# Side-chain swaps in a minibinder against a bacterial glycosyl transferase

Our target was a bacterial glycosyl transferase: MNKLKIAQIAPLWIPVPPRTYGGIELLLSLLTEELVRRGYDITLFASGDSKTKANIVVATEKALWLRKDLRSPHAVITRLLRMVHDRRKQFDLIHNHFDFFMFSLLISNDCPPVLTTLHRPIDEELARVARSFPKMKFCAISNDQRQSAEEKGLEIIDVVHNGIKVQDYTFNEKPNDYFMYLGRLNKDKGVTEAIYAAKEARVKLIVAGNVAGGDEWNYFLHEVQPILNDEGIQFVGQVGFEQKVKLLSDAEGILFPIDRREPFGLVMIEAMACGTPVIAFNRGSVPEVVVDKKTGFIVDDKEEMIEAIKEIGSIKRKDCRKHIEQNFTLNQMVDKYEKIYKKLT

Our starting minibinder, the first reference, was: SAEDRFVEAARRLARSGSPRAQHRFFLALSRAFERRPEGESIPAVVARLARRVRREVPALDPRERRNLKKAFAFVARLFGDEELLREILELYR

Here is the predicted structure of the unmutated complex.
């Protein structure tokens, strides 16, 4: 029982685990519950509508996206920072998943080691503020994200790929007659490219996902909404875990026309766990996750995506599942974090 | 006001159900989002407007009600808000 005392700091935007899609919050729930199962003394700092076997410190009664009475989310985030600071001596290590909001913990000289896992693309402002905290240890979630961070002068101590509970994903060898897009309905994720490719290839496309508001709402309104009701395109909204697995497992393939250096792309391993091949643009983590011509197709543009759609039947769906079982499991992810925790303490 | 314009856009969408009326509905909604009270969430604005339209657009026949239900439910699904979706489906059943 003498295992480490670890704080896990969640983003406050949605619950842990998420009720619908939320990649960071899903992975953090998996990590937290598995560490508890392994006998670690885990404290999760999260919203009160979270569910965990770990000790919980409730930073806000409901996740911030659900609080309609909230006018100033930064005040709540500041309170979270204070809660973690006040309890810092209870922990051997603090594992931060809440971006730069927790970096100020290291202004204190007596804080235990803080590990930050970077879950988003690294921009110049993030890199600049991160360099202001030289004691902060950073973990990337792909080799490409590590490279991107190092190009901006940020040291990455290790890379931990996302991992999933493969047994939670139904394997299906006989798909239905449709392709799927699952993700934010924005330019970077390429929803308009997915719709274009499906229409030109004359295949049905189910579009699942959401917008965050602001600029994404404007992009949706002007670029996505006009084509979302076209023949063969079906929008189903944001889906929960069970419906996600059913839709992924029944799909002929998933279209991932990413137009940014994607840090990991959790949906790719989720699809392949179901046996569903991935057609993805060659950006970011994609070459680390998809095996070209074996678990999907890595293509350069929407025209090549159209051709890959026609060739999807050449991919053996059991090769997709095997790839995930061998390389992107929950145990592999947690084993790697365990080694990092022991090195930092 | 932006909300008054939204109610008028909703009335036109109920009547026609056309893609053009739907697009105008979303444009008017966008303006209402832009002018919402500080700190009010987008789902809260949608809920408030859906209730207002239900009150102020009288005597909807089943087709007109379906047109509004589809448009509001689409928004609820787009933002991933299941509580809002249930409210919309009940309000416009």
């Amino acid at each position: 029982m003498n295992k480490l005392k670890i704080a896990q700091i969640a983003p406050l935007w949605i619950p842990v685990p998420p009720r619908t899609y939320g990649g960071i919050e899903l992975l953090l729930s998996l990590l937290t519950e598995e560490l508890v199962r392994r006998g670690y003394d885990i404290t999760l700092f999260a919203s009160g509508d979270s569910k965990t076997k770990a000790n919980i410190v409730v930073a806000t009664e409901k996740a911030l996206w659900l609080r309609k009475d909230l006018r100033s989310p930064h005040a709540v985030i500041t309170r979270l920072l204070r809660m973690v600071h006040d309890r810092r001596k209870q922990f051997d290590l603090i594992h931060n998943h809440f971006d730069f909001f927790m970096f100020s913990l290291l202004i204190s000289n007596d804080c235990p080691p803080v590990l930050t896992t970077l879950h988003r693309p690294i921009d110049e402002e993030l890199a600049r503020v991160a360099r202001s905290f030289p004691k902060m240890k950073f973990c990337a979630i792909s080799n490409d994200q590590r490279q991107s961070a190092e190009e901006k002068g940020l040291e990455i101590i290790d890379v931990v790929h996302n991992g999933i509970k493969v047994q939670d994903y139904t394997f299906n060898e006989k798909p239905n007659d449709y392709f799927m897009y699952l993700g934010r309905l924005n330019k970077d994720k390429g929803v308009t490219e997915a719709i274009y490719a499906a229409k030109e290839a004359r295949v049905k496309l189910i579009v699942a996902g959401n917008v965050a508001g602001g600029d994404e709402w404007n992009y949706f309104l002007h670029e996505v909404q006009p084509i979302l009701n076209d023949e063969g395109i079906q929008f189903v909204g944001q889906v929960g875990f069970e419906q996600k697995v059913k839709l992924l497992s029944d799909a002929e393939g998933i279209l991932f026309p990413i137009d940014r250096r994607e840090p990991f792309g959790l949906v790719m391993i989720e699809a392949m766990a179901c046996g569903t091949p991935v057609i993805a643009f060659n950006r970011g983590s994609v070459p680390e996750v998809v095996v070209d011509k074996k678990t999907g197709f890595i293509v350069d543009d929407k025209e090549e995506m159209i051709e890959a759609i026609k060739e999807i039947g050449s991919i053996k769906r059991k090769d997709c599942r095997k790839h995930i079982e061998q390389n992107f499991t929950l145990n592999q992810m947690v084993d790697k974090y365990e080694k990092i925790y022991k090195k930092l303490t | 006001s932006a909300e008054d314009r939204f109610v008028e856009a909703a009335r036109r969408l109920a009547r026609s159900g056309s893609p053009r009326a739907q697009h105008r509905f979303f444009l008017a909604l966008s303006r209402a989002f832009e002018r919402r009270p500080e700190g009010e969430s987008i789902p809260a604005v949608v809920a408030r407007l859906a209730r207002r339209v239900r009150r102020e657009v009288p005597a909807l026949d089943p087709r007109e009600r379906r047109n509004l239900k589809k448009a509001f439910a689409f928004v609820a699904r787009l933002f991933g808000d299941e509580e809002l979706l249930r409210e919309i489906l009940e309000l416009y059943r």

The structures and binding effects were all computed rather than measured, and they could be mistaken.

## 1. p.Ile42Met + p.Ala44Leu

We began in binder helix 3, where Ile42 grazed target Gly213 and Ala44 grazed target Lys68. Given these swaps, predicted binding stayed level, so the reference stood. Met42 now leaned on target Trp217 and Leu44 on Lys68, but binder Phe33 lost its contact with Trp217. Perhaps the gains and the loss cancelled.

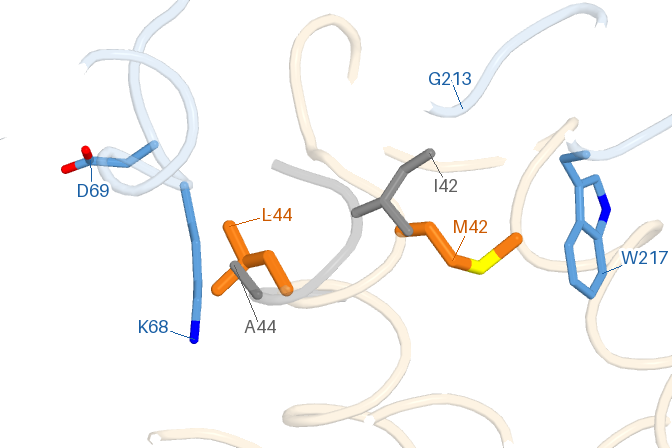
The swaps p.Ile42Met + p.Ala44Leu, with old side chains in gray, new ones in orange, and target Lys68, Asp69, Gly213 and Trp217 in blue. The close-ups each come from a single predicted structure, whose polar contacts are dashed; the text goes by what most predictions agree on, which may be fewer bonds.

## 2. p.Ser30Gly

Over in binder helix 2, Ser30 lay against target Trp217 and hydrogen-bonded to it. With glycine there, the mutant was expected to equal the reference. Gly30 hardly reached the ring, binder His23 lost its hydrogen bond to target Gln225, and binder Phe74 left target Leu228. Apparently these contacts contributed little.

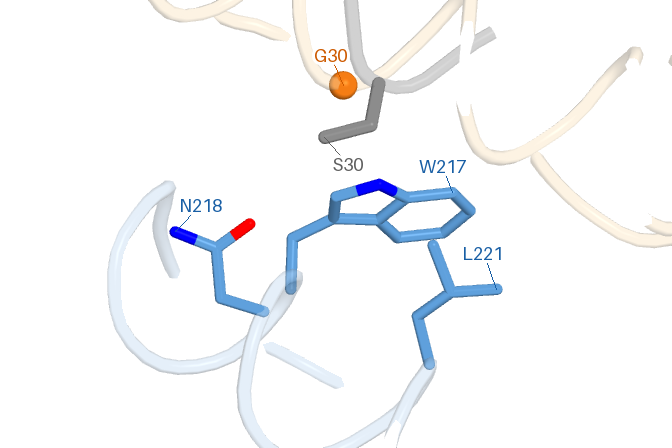
The swap p.Ser30Gly beside target Trp217, Asn218 and Leu221.

## 3. p.Ala44Trp + p.Gly80Thr

Binder Ala44 only brushed target Lys68, as Gly80, in a binder loop, did target Gln238. For this mutant, predicted affinity declined. Yet Trp44 rested on target Lys68 and Asp69 and hydrogen-bonded to the Lys68 backbone, while Thr80 met target Thr20, Tyr21 and Gln238. Binder His23 and Phe74 lost the same contacts they had harmlessly lost in mutant 2, so the contacts offered no explanation. The loop may have needed glycine's flexibility, but neither swap was tried alone.

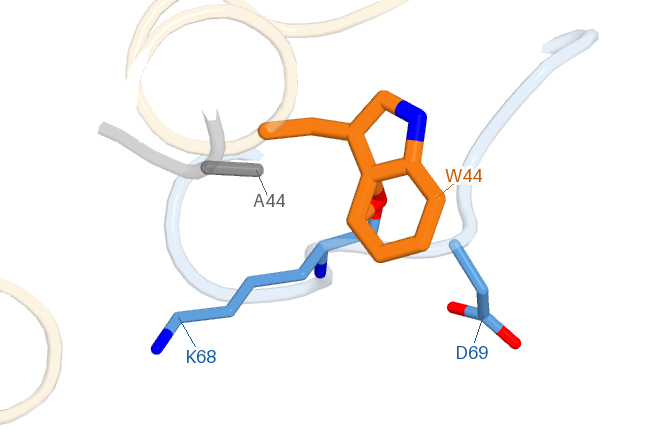
The swap p.Ala44Trp with target Lys68 and Asp69.

## 4. p.Gln22Glu

Gln22, in binder helix 2, hydrogen-bonded to target Gln225 and Asn229. The swap to glutamate was evaluated, and the computed call was neutral. Glu22 gave up those bonds and merely skimmed Gln225, while binder Ser30 gained one to target Asn218. Polar groups can bond to water instead, which may be why the loss cost so little.

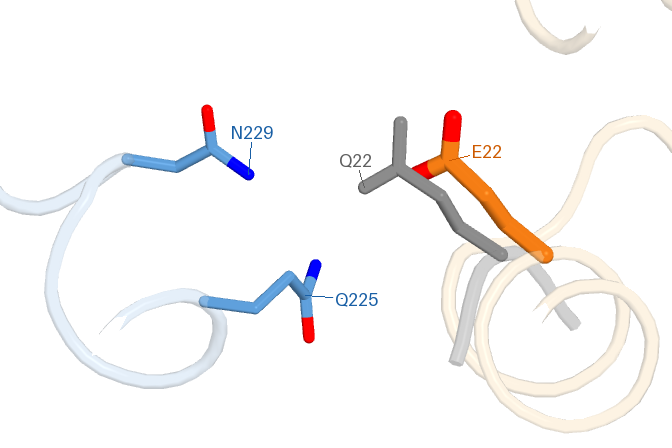
The swap p.Gln22Glu with target Gln225 and Asn229.

## 5. p.Ser30Asn

Next, binder Ser30, hydrogen-bonded to target Trp217, became asparagine. Modelled binding stayed level. Asn30 kept both the bond and the packing with Trp217, and it also reached target Leu221. A small polar amide probably had little to offer that hydrophobic leucine.

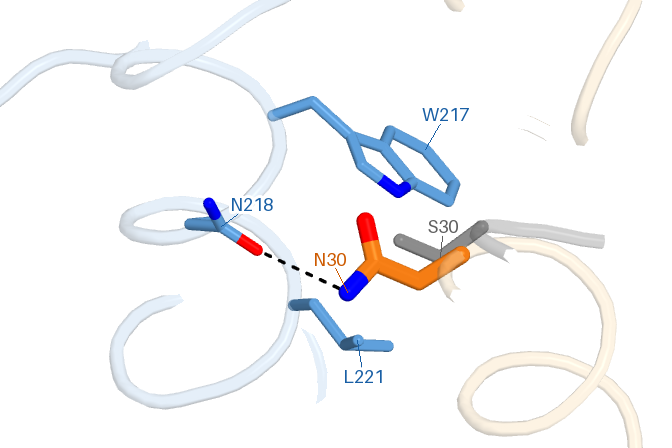
The swap p.Ser30Asn near target Trp217, Asn218 and Leu221.

## 6. p.Phe33Trp + p.Ala44Leu

Phe33, in binder helix 2, sat against target Trp217, and binder Ala44 just reached target Lys68. With both enlarged, the mutant was expected to match the reference. Trp33 stayed on Trp217, and Leu44 again settled against Lys68. The extra bulk found no new partner and seemed to add nothing useful.

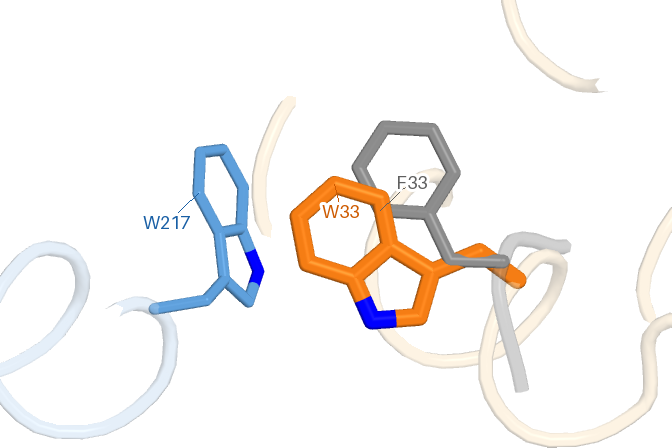
The swap p.Phe33Trp beside target Trp217.

## 7. p.Leu29Phe + p.Arg77Leu

Leu29, in binder helix 2, touched target Trp217, while Arg77, in binder helix 4, shared a backbone-to-backbone hydrogen bond with target Gln238. For this mutant, computed affinity declined. Both new residues preserved those contacts. Binder Leu78 gained target Asn210, and binder Phe33 lost Trp217, a loss tolerated in mutant 1. The new ring may have crowded its neighbours, or arginine's charge may have mattered; we could not separate the two.

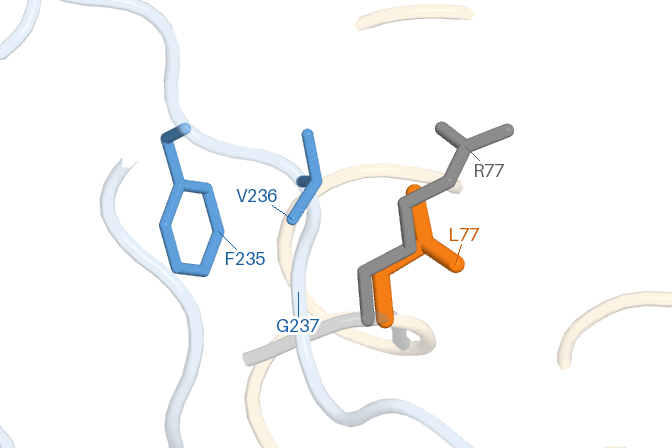
The swap p.Arg77Leu with target Phe235, Val236 and Gly237.

## 8. p.Ser30Gly + p.Ala44Asp

Recall that binder Ser30 bonded to target Trp217 and binder Ala44 grazed target Lys68. The predicted verdict on this pair was neutral. Gly30 again all but let go of Trp217, and binder His23 lost its bond to target Gln225. You might have pictured a salt bridge between Asp44 and Lys68, but they scarcely met, which probably explained why the charge brought no gain.

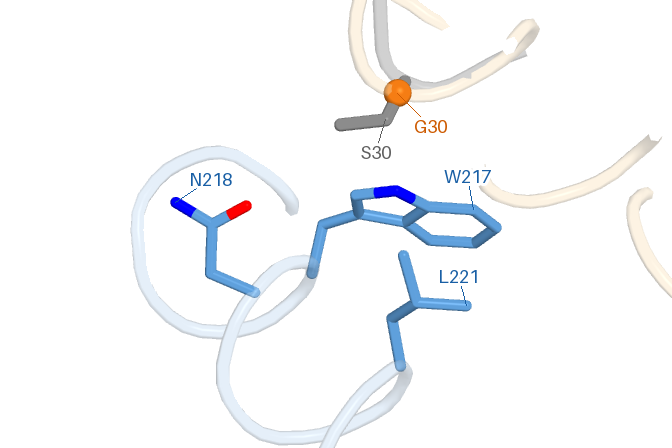
The swap p.Ser30Gly with target Trp217, Asn218 and Leu221.

## 9. p.Gln22Asn

This swap shortened binder Gln22, the hydrogen-bond partner of target Gln225 and Asn229, by a carbon. Predicted binding stayed level. Asn22 made only glancing contact with either residue. Together with mutant 4, this suggested that those bonds were dispensable.

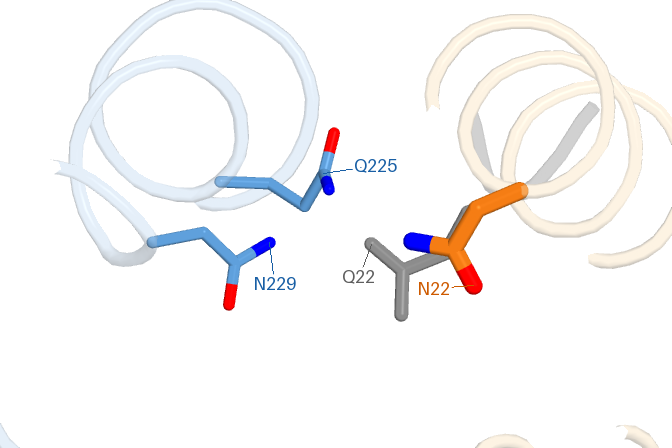
The swap p.Gln22Asn near target Gln225 and Asn229.

## 10. p.Ser30Ile + p.Arg77Ser

Here the swaps replaced binder Ser30, against target Trp217, and binder Arg77, backbone-bonded to target Gln238. The mutant was expected to fall short of the reference. It could not be placed reliably on the target, so we had no contacts to read. Isoleucine branches close to the backbone and may have fitted poorly, while serine supports a helix less well than arginine does. Either could have contributed.

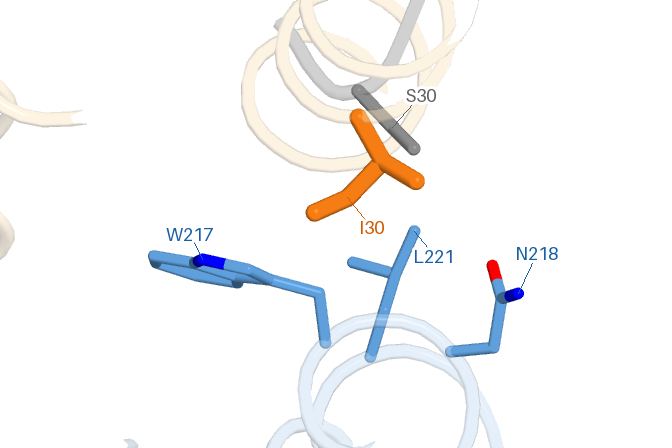
The swap p.Ser30Ile with target Trp217, Asn218 and Leu221.

## 11. p.Leu78Asp + p.Phe79Val

In binder helix 4, Leu78 nestled among target Val211, Trp217, Phe220 and Phe235, its backbone hydrogen-bonded to that of Val211. Its neighbour Phe79 covered Val211 and Trp217. For this mutant, predicted affinity declined steeply, and no trustworthy arrangement of the complex emerged. Putting a charge into that oily patch while shrinking the adjacent side chain probably disrupted a central anchor, though each swap's share was unknown.

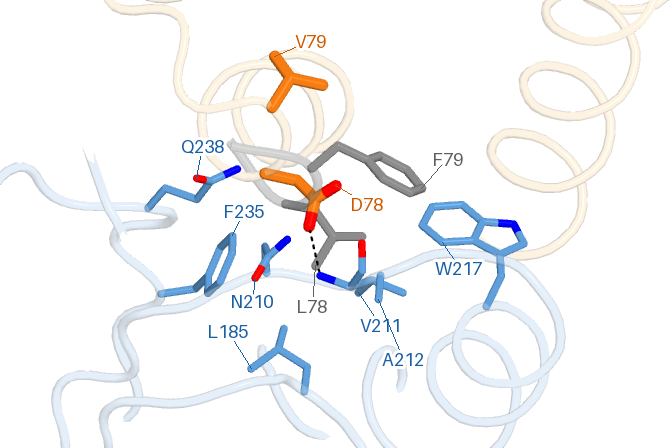
The swaps p.Leu78Asp + p.Phe79Val with target residues including Val211, Trp217 and Phe235.

## 12. p.Phe33Leu + p.Arg77Val

Binder Phe33 lay on target Trp217, and binder Arg77 held the backbone of target Gln238. These swaps were evaluated, and the computed call was unfavorable. Leu33 still touched Trp217, Val77 traded the backbone bond for contact with target Phe235, and binder Phe79 gained target Ala212. Leucine, serine and valine at position 77 had now all accompanied a predicted decline. That pointed toward a role for arginine, although a second swap was always present.

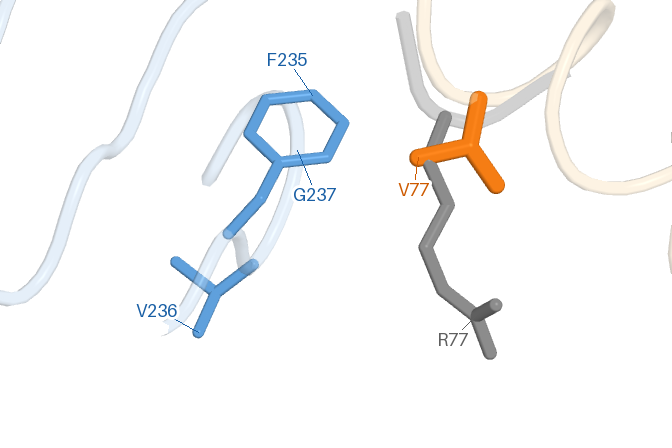
The swap p.Arg77Val beside target Phe235, Val236 and Gly237.

## 13. p.Ser30Tyr

Still working from the starting binder, we came back to Ser30 and its hydrogen bond to target Trp217. Given tyrosine, predicted binding rose sharply, and this mutant became the reference.

Tyr30 lay along a target helix, across Gly214, Trp217, Asn218 and Leu221, and hydrogen-bonded to the Gly214 backbone. Binder Ile42 gained contact with Trp217 as binder Leu78 lost it. Why tyrosine? Its broad ring probably covered surface that serine, glycine, asparagine and isoleucine were too short to span, with the target's glycine leaving room for a close approach.

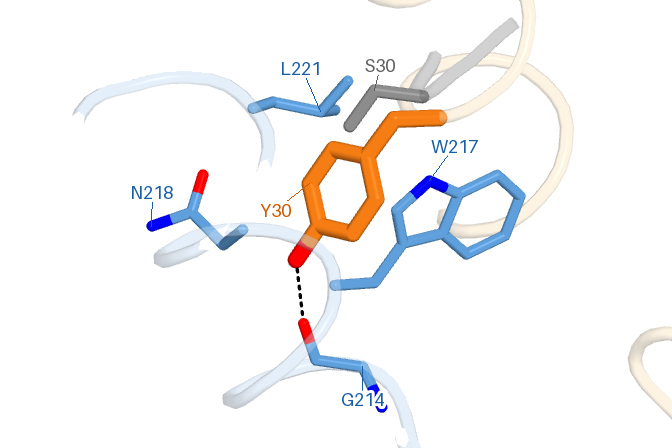
The swap p.Ser30Tyr with target Gly214, Trp217, Asn218 and Leu221.

## 14. p.Phe26Tyr + p.Ala59Pro

Phe26, in binder helix 2, rested on target Leu221 and Gln225, whereas Ala59, in a binder loop, had no lasting contact with the target. The mutant was expected to surpass the Tyr30 reference, and it took that role.

Tyr26 kept the same partners, Pro59 likewise found none, and binder Arg77 lost its backbone bond to target Gln238, so the contacts did not account for the gain. The hydroxyl might have suited the polar surroundings of Gln225, or proline might have stiffened the loop, but neither swap could claim the credit.

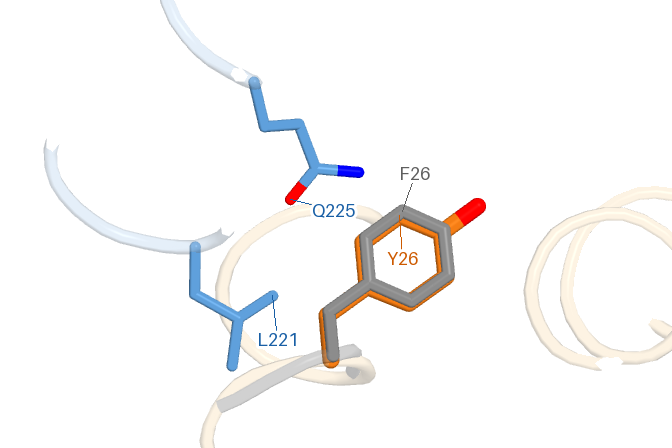
The swap p.Phe26Tyr beside target Leu221 and Gln225.

## 15. p.Pro43Gln

Pro43, in binder helix 3, pressed against Lys68 in a target loop. For the glutamine mutant, modelled affinity declined greatly, and the reference stood. Gln43 still lay against Lys68, so no lost contact explained the fall. Proline restricts the backbone and often suits the start of a helix, so it may have held this segment in shape.

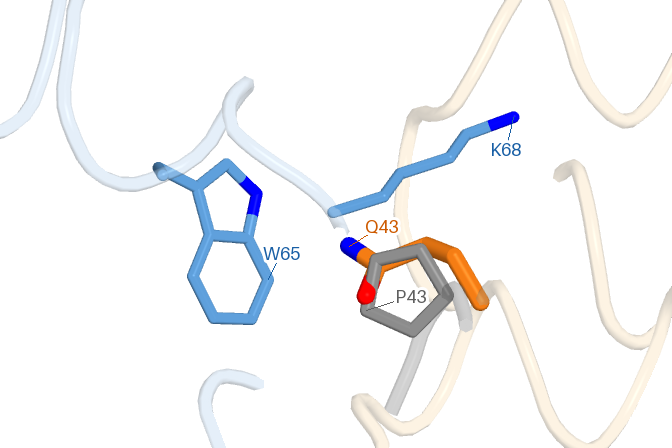
The swap p.Pro43Gln with target Trp65 and Lys68.

## 16. p.Glu82Gln

Glu82, in binder helix 5, leaned on Thr20 in a target loop. Removing its charge was evaluated, and the predicted call was neutral, leaving the reference unchanged. Gln82 only brushed Thr20, which suggested that neither the charge nor that contact mattered much.

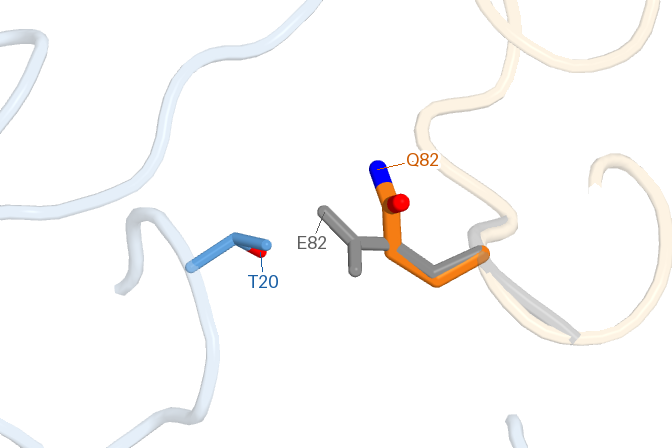
The swap p.Glu82Gln beside target Thr20.

## What this target wanted from a binder

The best design was mutant 14, carrying p.Phe26Tyr + p.Ser30Tyr + p.Ala59Pro. It had a confidently modelled interface and was predicted to bind far better than the start.

Its sequence was: SAEDRFVEAARRLARSGSPRAQHRFYLALYRAFERRPEGESIPAVVARLARRVRREVPPLDPRERRNLKKAFAFVARLFGDEELLREILELYR

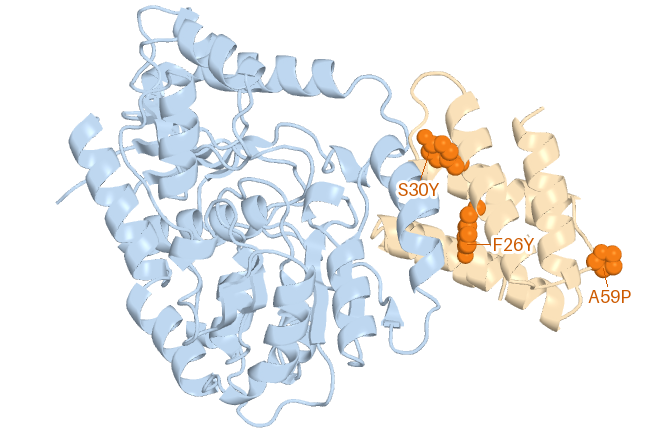
The whole final complex, with the target in pale blue, the binder in pale orange and the side chains that differ from the start as orange spheres.

So what did the predictions favor? Above all, they favored aromatic and hydrophobic cover around target Trp217 and Leu221. The clearest case was tyrosine at binder position 30, which kept its broad packing in the final model, though not its hydrogen bond. Around it sat aromatic rings at positions 26 and 33 and the aliphatic Leu27, Leu29 and Ile42. From helix 4, binder Phe74, Leu78 and Phe79 supplied large nonpolar side chains to the patch of target Val211, Trp217, Phe220 and Phe235.

The predictions also favored keeping binder Pro43 and, less certainly, Arg77 and Gly80. Binder Glu83 and Glu87 formed salt bridges with target Lys62 and Lys68, respectively, although their value went untested. Changes at binder positions 22 and 82 made little difference. The things to avoid were replacing Pro43, combining a charge at position 78 with a smaller side chain at 79, and assuming that added contacts alone meant tighter predicted binding.